# Reading a Nanobody Interface, One Swap at a Time

The target is immunity protein 51 of a polymorphic toxin system, from Mycobacteriaceae.

Target sequence: MDPFFLDDEDPASVALLLSTGDLTVDAAVEAHGHTPNGDFWTGVAEYLISNYRPDLSDVFEFDPEAGTFAAYGNRDQLLALADLMRPAVTDSDAIGALISTATAAGHEFDD

The binder is a nanobody, numbered sequentially along the chain shown rather than by an antibody scheme.

Starting binder sequence: EVQLVESGGGVVQPGGSLRLSCVASRITSVTGTKAWYRQTPGNQRDWLATIFRSGRTTYADSVKGRFTVSRDNAKNTVYLQMNSLRPEDTALYYCRDKIHQYWGQGTLVTVSS

Predicted complex (target, then binder):
Amino acid sequence: MDPFFLDDEDPASVALLLSTGDLTVDAAVEAHGHTPNGDFWTGVAEYLISNYRPDLSDVFEFDPEAGTFAAYGNRDQLLALADLMRPAVTDSDAIGALISTATAAGHEFDD
Amino acid sequence: EVQLVESGGGVVQPGGSLRLSCVASRITSVTGTKAWYRQTPGNQRDWLATIFRSGRTTYADSVKGRFTVSRDNAKNTVYLQMNSLRPEDTALYYCRDKIHQYWGQGTLVTVSS
């Protein structure tokens, strides 16, 4: 699951969590004018869903904090979301390209 | 430091009501997702209700219509209003911070004649 944590202790309330603020990609996010907080990564999730996995639209409840990205929903769909996001979370070139492309398409990050 | 403290448990007759409180510490935010659970001896914890940051709530079928979760952000407190209590509601009730993975110590509710 790295760097994500899946809390599936309660199958009625499964959560996908990402601790923010200590990722290697943080410097790249900041260099592109954004704050790498939970709201930023929620924006990344929403952009990736709308462009690559529209079947995952409206299946999650997002609940970010400044230090945490959080999504709630179905376990298998959350695992798919984690896989979709992992390149952006772990690769500074990938997140930089994503920010540039998403911004050019008019996507707004709420960080 | 103290993370979550439940209170408001006690002894009540069938058909009665109780309001449980869950106070978050100064370090943890009450605005994140919180959930209520209960546990009887020898059993796993049962999920009862969740309140999300958005204010949206969800309930287990066993308590829907009888229990209401709410929050007061000014007091760093989440509440569980329990109405129409039954003997099978007797349990240790827990509050949980889903984002930070914290559990409280629990507060005991006994529903007995």

Every structure and every verdict on binding below was computed by structure prediction; nothing here was measured at the bench.

## Trial 1: G32T + F52W

Predict the direction in which G32T + F52W shifts affinity for the target. The first swap gives a bare glycine in the binder's first variable loop (CDR1) a small polar side chain. The second trades one aromatic for a larger one in the second loop (CDR2).

Downward; predicted affinity drops. The starting design has no confidently predicted pose, and neither does this variant, so there are no contacts to explain the loss. The swaps also came together, so neither can be blamed alone. The starting design remains the best design so far.

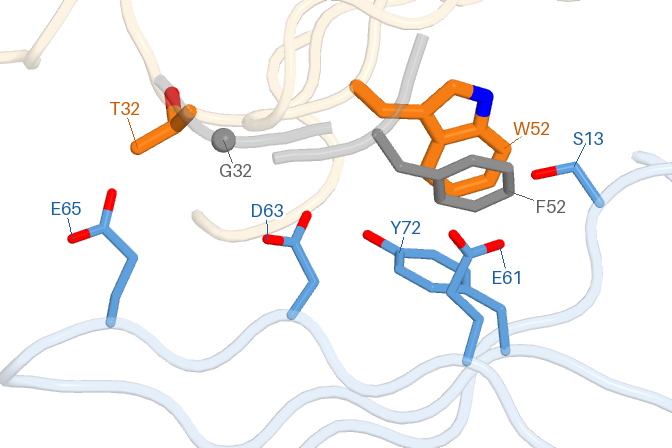
Close-up of G32T + F52W, with the old side chains in gray, the new ones in orange and the target's S13, E61, D63, E65 and Y72 in blue. Throughout, dashed lines are the polar contacts of just the one model drawn; the discussion ignores those that don't recur across predictions.

## Trial 2: F52I + I99T

Does F52I + I99T leave the binder binding the target better or worse than the best design so far? F52 in CDR2 loses its aromatic ring but stays greasy. I99, in the third loop (CDR3), becomes a smaller, more polar threonine.

Worse, by prediction. The pose is still uncertain on both sides of the comparison, so what either residue touches can't be read with confidence. Both swaps reduce greasy surface, which may matter, but the pair can't be separated. The starting design stays in place.

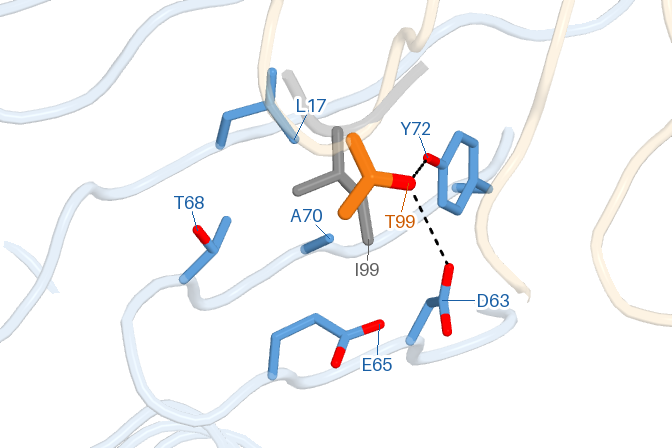
Close-up of I99T, with the target's L17, D63, E65, T68, A70 and Y72.

## Trial 3: G32L + T50I

Would G32L + T50I hurt how this binder sticks to the target? Here CDR1's G32 gains a bulky greasy side chain, while T50 in CDR2 gives up its hydroxyl for isoleucine.

Yes, it's predicted to hurt. Both swaps add greasy bulk, yet without a dependable pose there is no telling whether that bulk meets the target, the solvent or the binder itself. The loss goes unexplained, and the best design so far is unchanged.

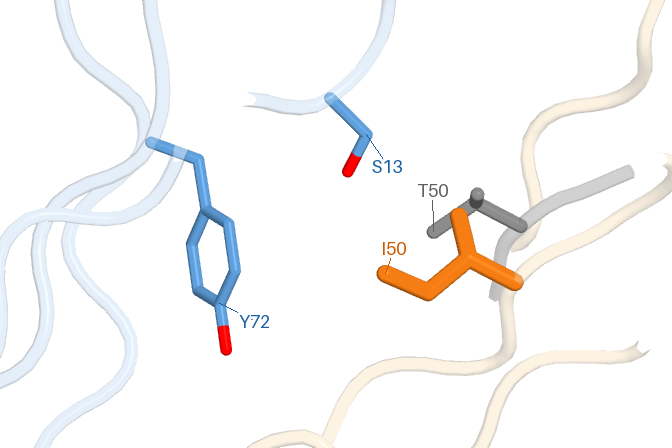
Close-up of T50I, with the target's S13 and Y72.

## Trial 4: R53Y + I99Y

Is this binder improved by R53Y + I99Y? The CDR2 swap replaces a positive charge with an aromatic ring, and the CDR3 swap replaces a compact greasy side chain with a much larger aromatic one.

It appears not; predicted binding worsens. Tyrosine is often a good interface residue, but that general habit doesn't carry this pair. Losing the positive charge at 53 could be part of the cost, though no confident contacts are available to test the idea. The starting design is kept.

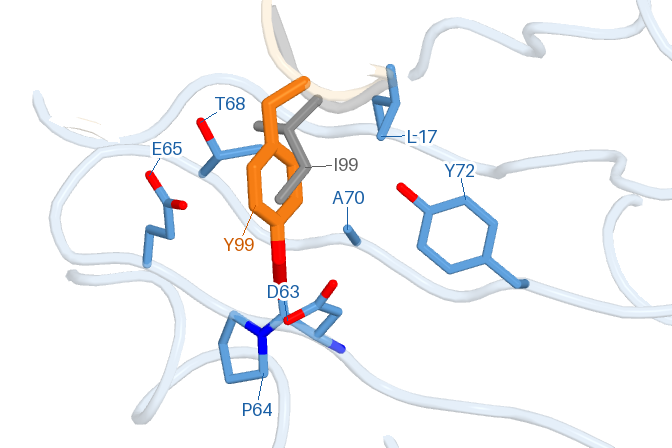
Close-up of I99Y, with the target's L17, D63, P64, E65, T68, A70 and Y72.

## Trial 5: G32F + S54V

Would G32F + S54V leave the binder binding the target any differently from the best design so far? G32 takes on a large aromatic side chain, and S54 in CDR2 swaps a small polar group for a greasy one.

Yes, more weakly, according to the prediction. Threonine, leucine and now phenylalanine have all appeared at position 32 in losing pairs, but each had a partner, so glycine's importance isn't established. Again there is no reliable pose to consult, and nothing is carried forward.

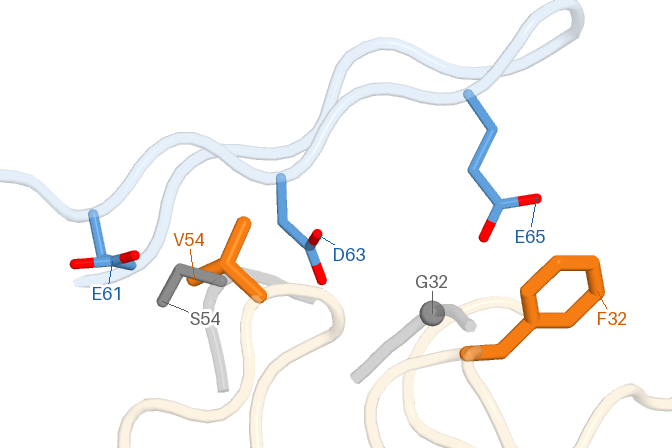
Close-up of G32F + S54V, with the target's E61, D63 and E65.

## Trial 6: F52L + R96Y

Categorise F52L + R96Y: affinity-enhancing, affinity-reducing, or affinity-neutral. Leucine keeps F52 greasy without its ring, while R96 in CDR3 trades its positive charge for an aromatic.

Affinity-reducing, as modelled. Position 52 has now lost with a larger aromatic and with two ring-free greasy residues, always alongside another swap. Phenylalanine may suit the spot in both size and shape, but that is only a hint. The starting design still leads.

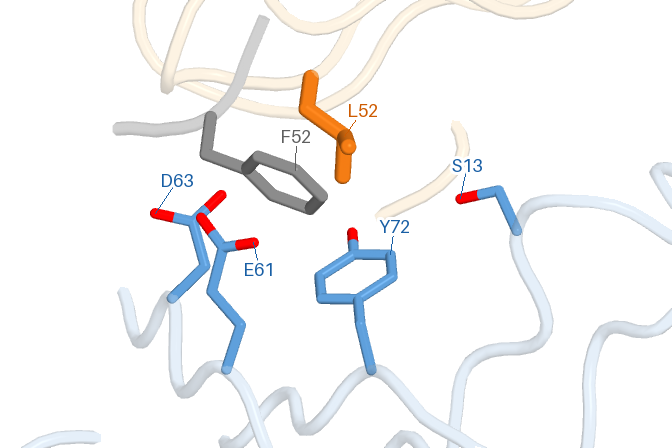
Close-up of F52L, with the target's S13, E61, D63 and Y72.

## Trial 7: K98R

In which direction does K98R shift affinity for the target? This is a single swap in CDR3, and it keeps the positive charge.

Upward; affinity is predicted to rise, and K98R becomes the best design so far. A confident pose now appears. In it, the binder's R98 forms a salt bridge with the target's D7, hydrogen-bonds to both the backbone and the side chain of S13, and lies against S13 and Y72. What K98 did before is unknown, for want of a confident pose. A likely reason for the gain is that arginine can form more hydrogen bonds than lysine at the same charge.

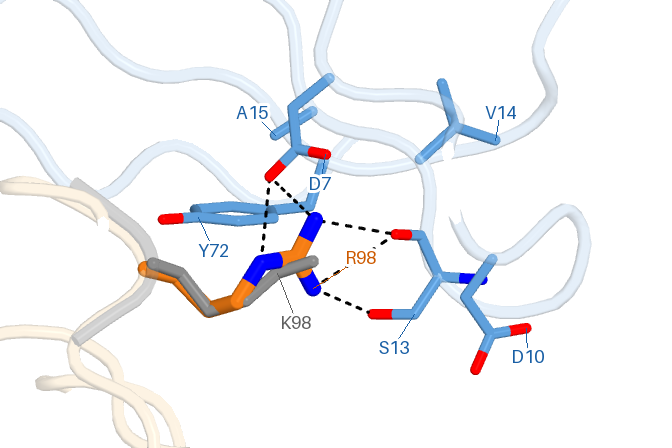
Close-up of K98R, with the target's D7, D10, S13, V14, A15 and Y72.

## Trial 8: R53L + R98P

Is the binder better or worse than the best design so far after R53L + R98P? Two arginines go at once, one in CDR2 and one in CDR3, both for uncharged residues.

Much worse, the prediction says, and the confident pose disappears. Before the swaps, R53 paired with the target's D63 and hydrogen-bonded to the backbone of P64, while R98 held D7 and S13. Neither leucine nor proline can form a salt bridge, so lost charge pairing probably contributes. How the damage divides between the two is unknown. K98R remains the one to beat.

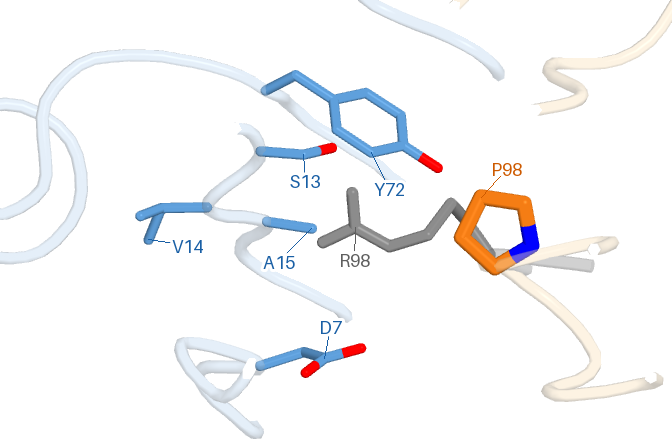
Close-up of R98P, with the target's D7, S13, V14, A15 and Y72.

## Trial 9: R96T + I99E

Would R96T + I99E hurt how this binder sticks to the target? Both swaps are in CDR3: one removes a positive charge, the other adds a negative one.

Yes, it's predicted to hurt badly. In the best design so far, R96 forms a salt bridge with the target's D7, and I99 rests against E65 and T68. After the swaps no confident pose survives. Placing a glutamate near the target's acidic E65 likely invites repulsion, but R96's lost charge may matter too. The variant is dropped.

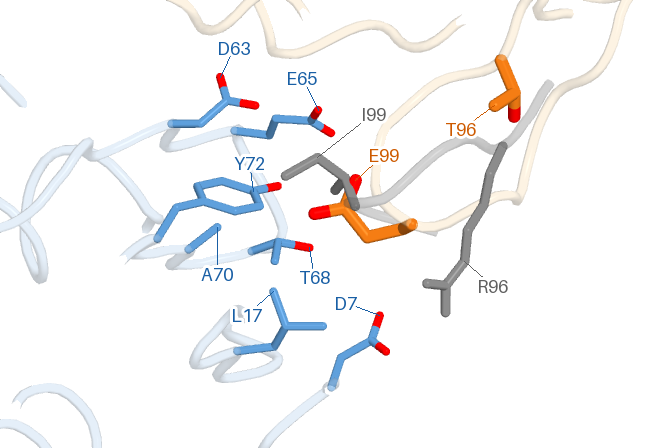
Close-up of R96T + I99E, with the target's D7, L17, D63, E65, T68, A70 and Y72.

## Trial 10: F52D + R98E

Is this binder improved by F52D + R98E? An aromatic in CDR2 becomes an acid, and the CDR3 arginine has its charge reversed.

It appears not; predicted binding worsens by a wide margin. F52 had been lying against the target's E61 and Y72, and R98 had been paired with D7. Both new side chains are negative, and both replace residues that sat beside target acids, so repulsion is a reasonable inference. Which swap costs more can't be said. K98R stays the best design so far.

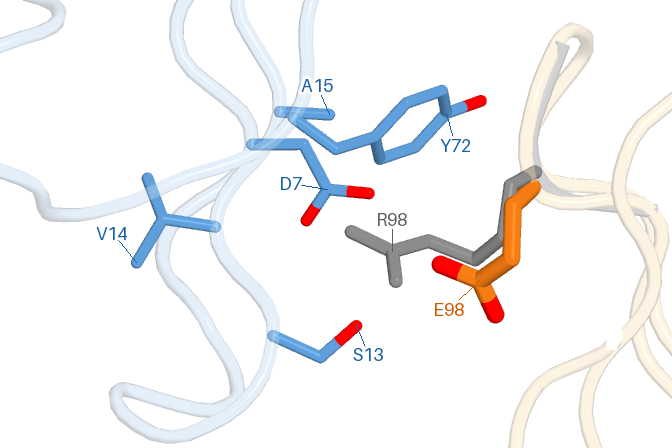
Close-up of R98E, the variant laid onto the earlier design's pose, with the target's D7, S13, V14, A15 and Y72.

## Trial 11: I99E

Would I99E, this time on its own, leave the binder binding the target any differently from the best design so far? R96 is left untouched.

Yes, far more weakly, by prediction. This isolates position 99: glutamate there is enough to bring a large predicted loss, with no help from R96T. I99's contacts with the target's E65 and T68 are no longer confidently placed. A negative charge close to E65 is the likely problem. The best design so far doesn't change.

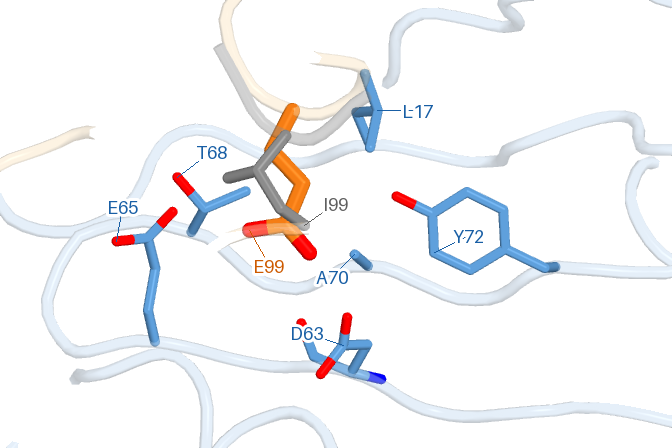
Close-up of I99E, with the target's L17, D63, E65, T68, A70 and Y72.

## Trial 12: F52Y + R98M

How would you categorise F52Y + R98M: affinity-enhancing, affinity-reducing, or affinity-neutral? Tyrosine keeps the ring at 52 and adds a hydroxyl. Methionine is long and flexible like arginine, but uncharged.

Strongly affinity-reducing, in the model's view, with the confident pose gone again. Methionine can't replace R98's salt bridge to the target's D7 or its hydrogen bonds to S13, which probably hurts. F52Y may add to the loss or may be harmless; this pair can't tell us. K98R holds its place.

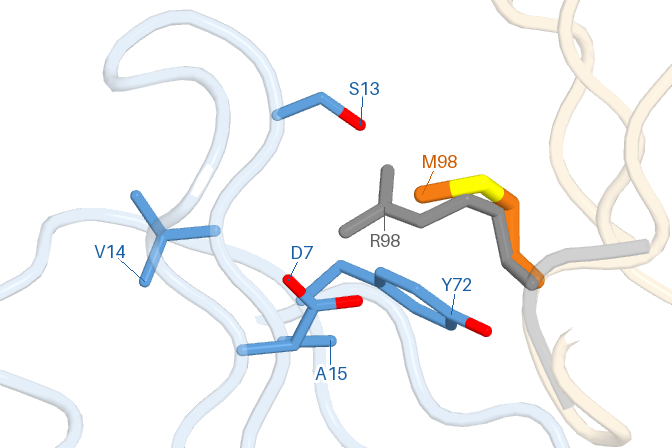
Close-up of R98M, with the target's D7, S13, V14, A15 and Y72.

## Trial 13: R56L + I99V

Which way does R56L + I99V shift affinity for the target? CDR2 gives up an arginine that forms a salt bridge with the target's E61, and CDR3 shaves a little bulk off I99.

Upward; affinity is predicted to rise, and the pair becomes part of the best design so far. L56 still lies against E61, without the salt bridge. V99 keeps I99's contacts with E65 and T68 and adds D63, which the binder's R53 now also packs against. The slimmer valine may simply fit better, but the credit can't be divided. Evidently, not every salt bridge is indispensable in these predictions.

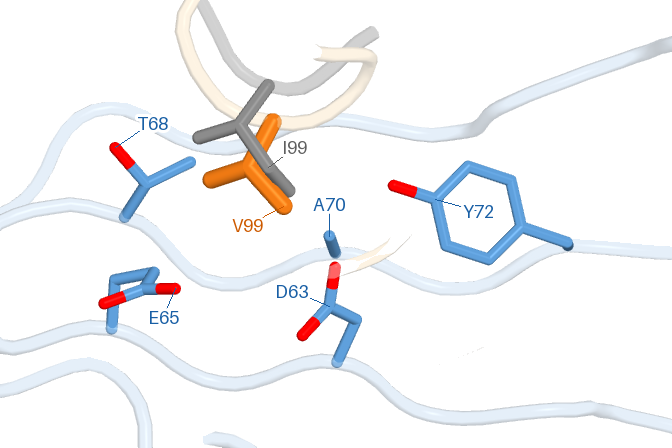
Close-up of I99V, with the target's D63, E65, T68, A70 and Y72.

## Trial 14: T28V + T31S

With T28V + T31S, does the binder bind the target better or worse than the best design so far? Both are modest swaps in CDR1, and neither threonine has a steady contact with the target.

Better, by prediction, and both swaps are carried forward. V28 and S31 don't steadily touch the target either, so the contacts don't explain the gain. An indirect effect on the loop is possible, but nothing here demonstrates one.

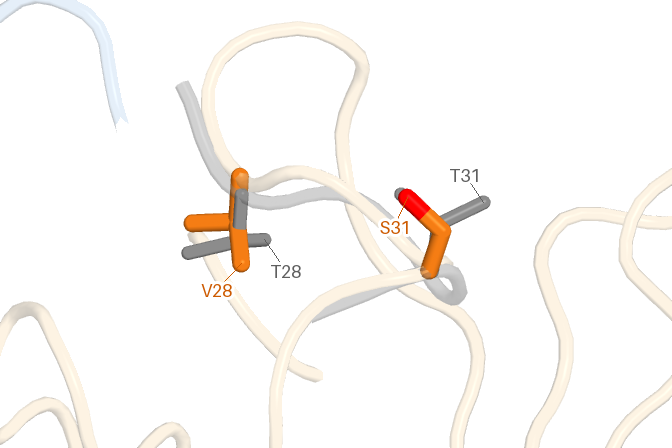
Close-up of T28V + T31S, with no target residue near enough to be drawn.

## Trial 15: V99M + Q101W

Would V99M + Q101W hurt how this binder sticks to the target? Two CDR3 residues grow, one modestly and one a great deal.

Yes, it's predicted to hurt severely. V99 had been nestled against the target's D63, E65 and T68, and Q101 against L17; afterwards no pose is confident. Crowding is a plausible cause, since both replacements are larger, though either swap could be chiefly responsible. The design from the previous trial is retained.

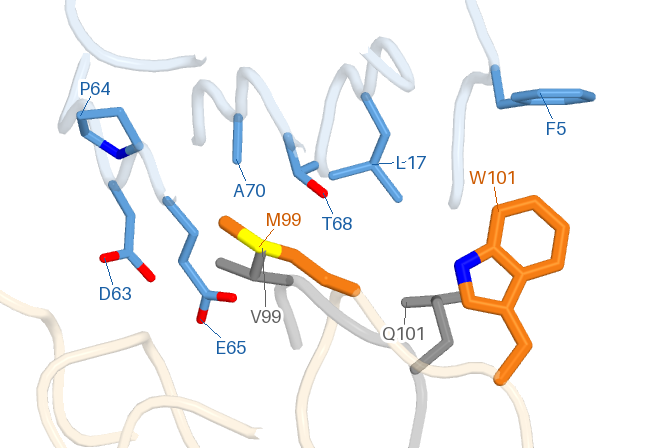
Close-up of V99M + Q101W, with the target's F5, L17, D63, P64, E65, T68 and A70.

## Trial 16: S29T + T33L

Is the binder improved by S29T + T33L? Both positions are in CDR1. S29 only grazes the target's E65, while T33 is much more involved.

It appears not; predicted binding falls sharply. T33 hydrogen-bonds to the target's D63 through both its backbone and its side chain, and packs against Y72. Leucine's greasy side chain can't make that side-chain hydrogen bond, a likely part of the loss, although S29T was changed too. The best design so far stands.

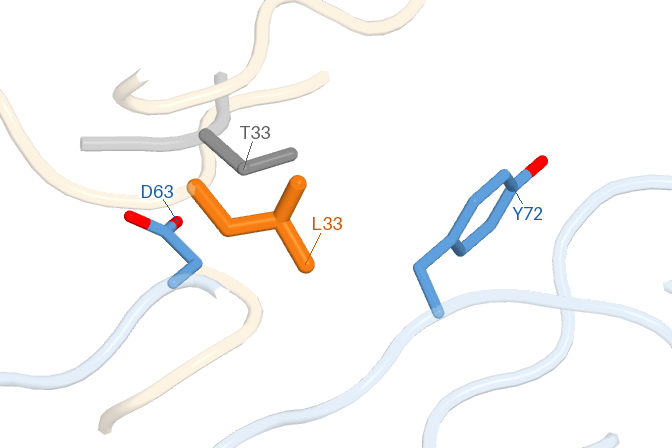
Close-up of T33L, with the target's D63 and Y72.

## Trial 17: G32S + T58N

Would G32S + T58N leave the binder binding the target any differently from the best design so far? G32 gains a very small polar side chain, and T58 in CDR2 becomes asparagine.

Yes, more strongly, by prediction, and the pair is carried forward. The contacts offer little explanation: position 32 makes only slight contact with the target's D63 and E65 before and after, and position 58 has no steady contact either way.

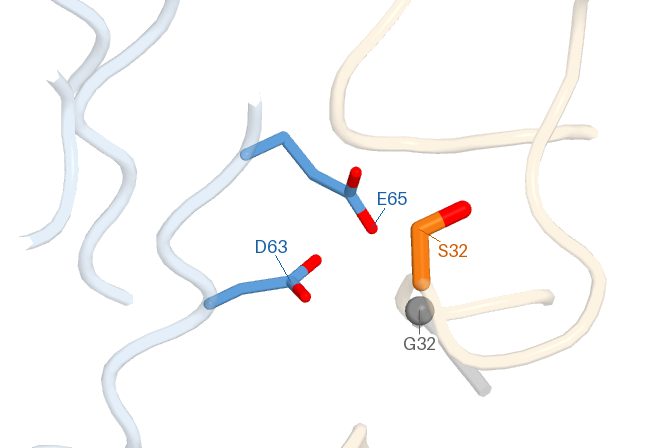
Close-up of G32S, with the target's D63 and E65.

## What this target wants from a binder

The overall best design is the one from trial 17, combining K98R, R56L, I99V, T28V, T31S, G32S and T58N. It is predicted to be far better than the start, with a moderately confident interface.

Final binder sequence: EVQLVESGGGVVQPGGSLRLSCVASRIVSVSSTKAWYRQTPGNQRDWLATIFRSGLTNYADSVKGRFTVSRDNAKNTVYLQMNSLRPEDTALYYCRDRVHQYWGQGTLVTVSS

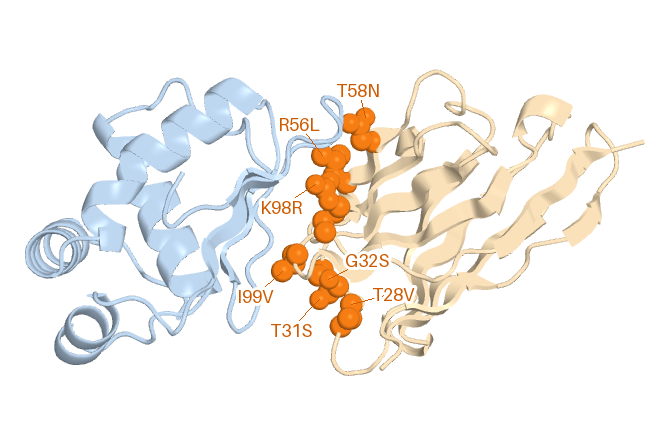
The whole final complex, with the target in pale blue, the binder in pale orange and the side chains that differ from the start as orange spheres.

The target presents a cluster of acids, D7, E61, D63 and E65, with Y72 and small or greasy residues among them. The predictions favor positive charge in the binder's CDR3: R98 pairs with D7 and hydrogen-bonds to S13, and R96 also pairs with D7. Arginine beats lysine at 98 in a clean, single-swap comparison. In CDR2, R53 reaches E65 and D63. Losing the arginine at 53 or 96 appears only in losing pairs, so their individual worth is less certain. Nor is arginine favored everywhere, since leucine at 56 is part of a winning pair.

Position 52 seems to want phenylalanine, which lies against E61 and Y72; all five replacements lost, though always with a partner. Position 99 favors a compact greasy side chain, with valine beside E65, T68 and A70. Glutamate there is the clearest thing to avoid, while larger or more polar choices lost only in pairs. T33 is best kept for its hydrogen bonds to D63, and Q101 for its contact with L17, with the same caution about paired swaps. W47, against A12 and S13, and S54, hydrogen-bonded to E61, complete the interface; W47 was never varied, and S54 only in a losing pair.

At position 32, tiny serine appears in a winning pair and bulkier residues in losing ones, a suggestion rather than a rule. Above all, the predictions favor keeping new negative charge away from this acidic surface, and treating lessons from paired swaps as provisional.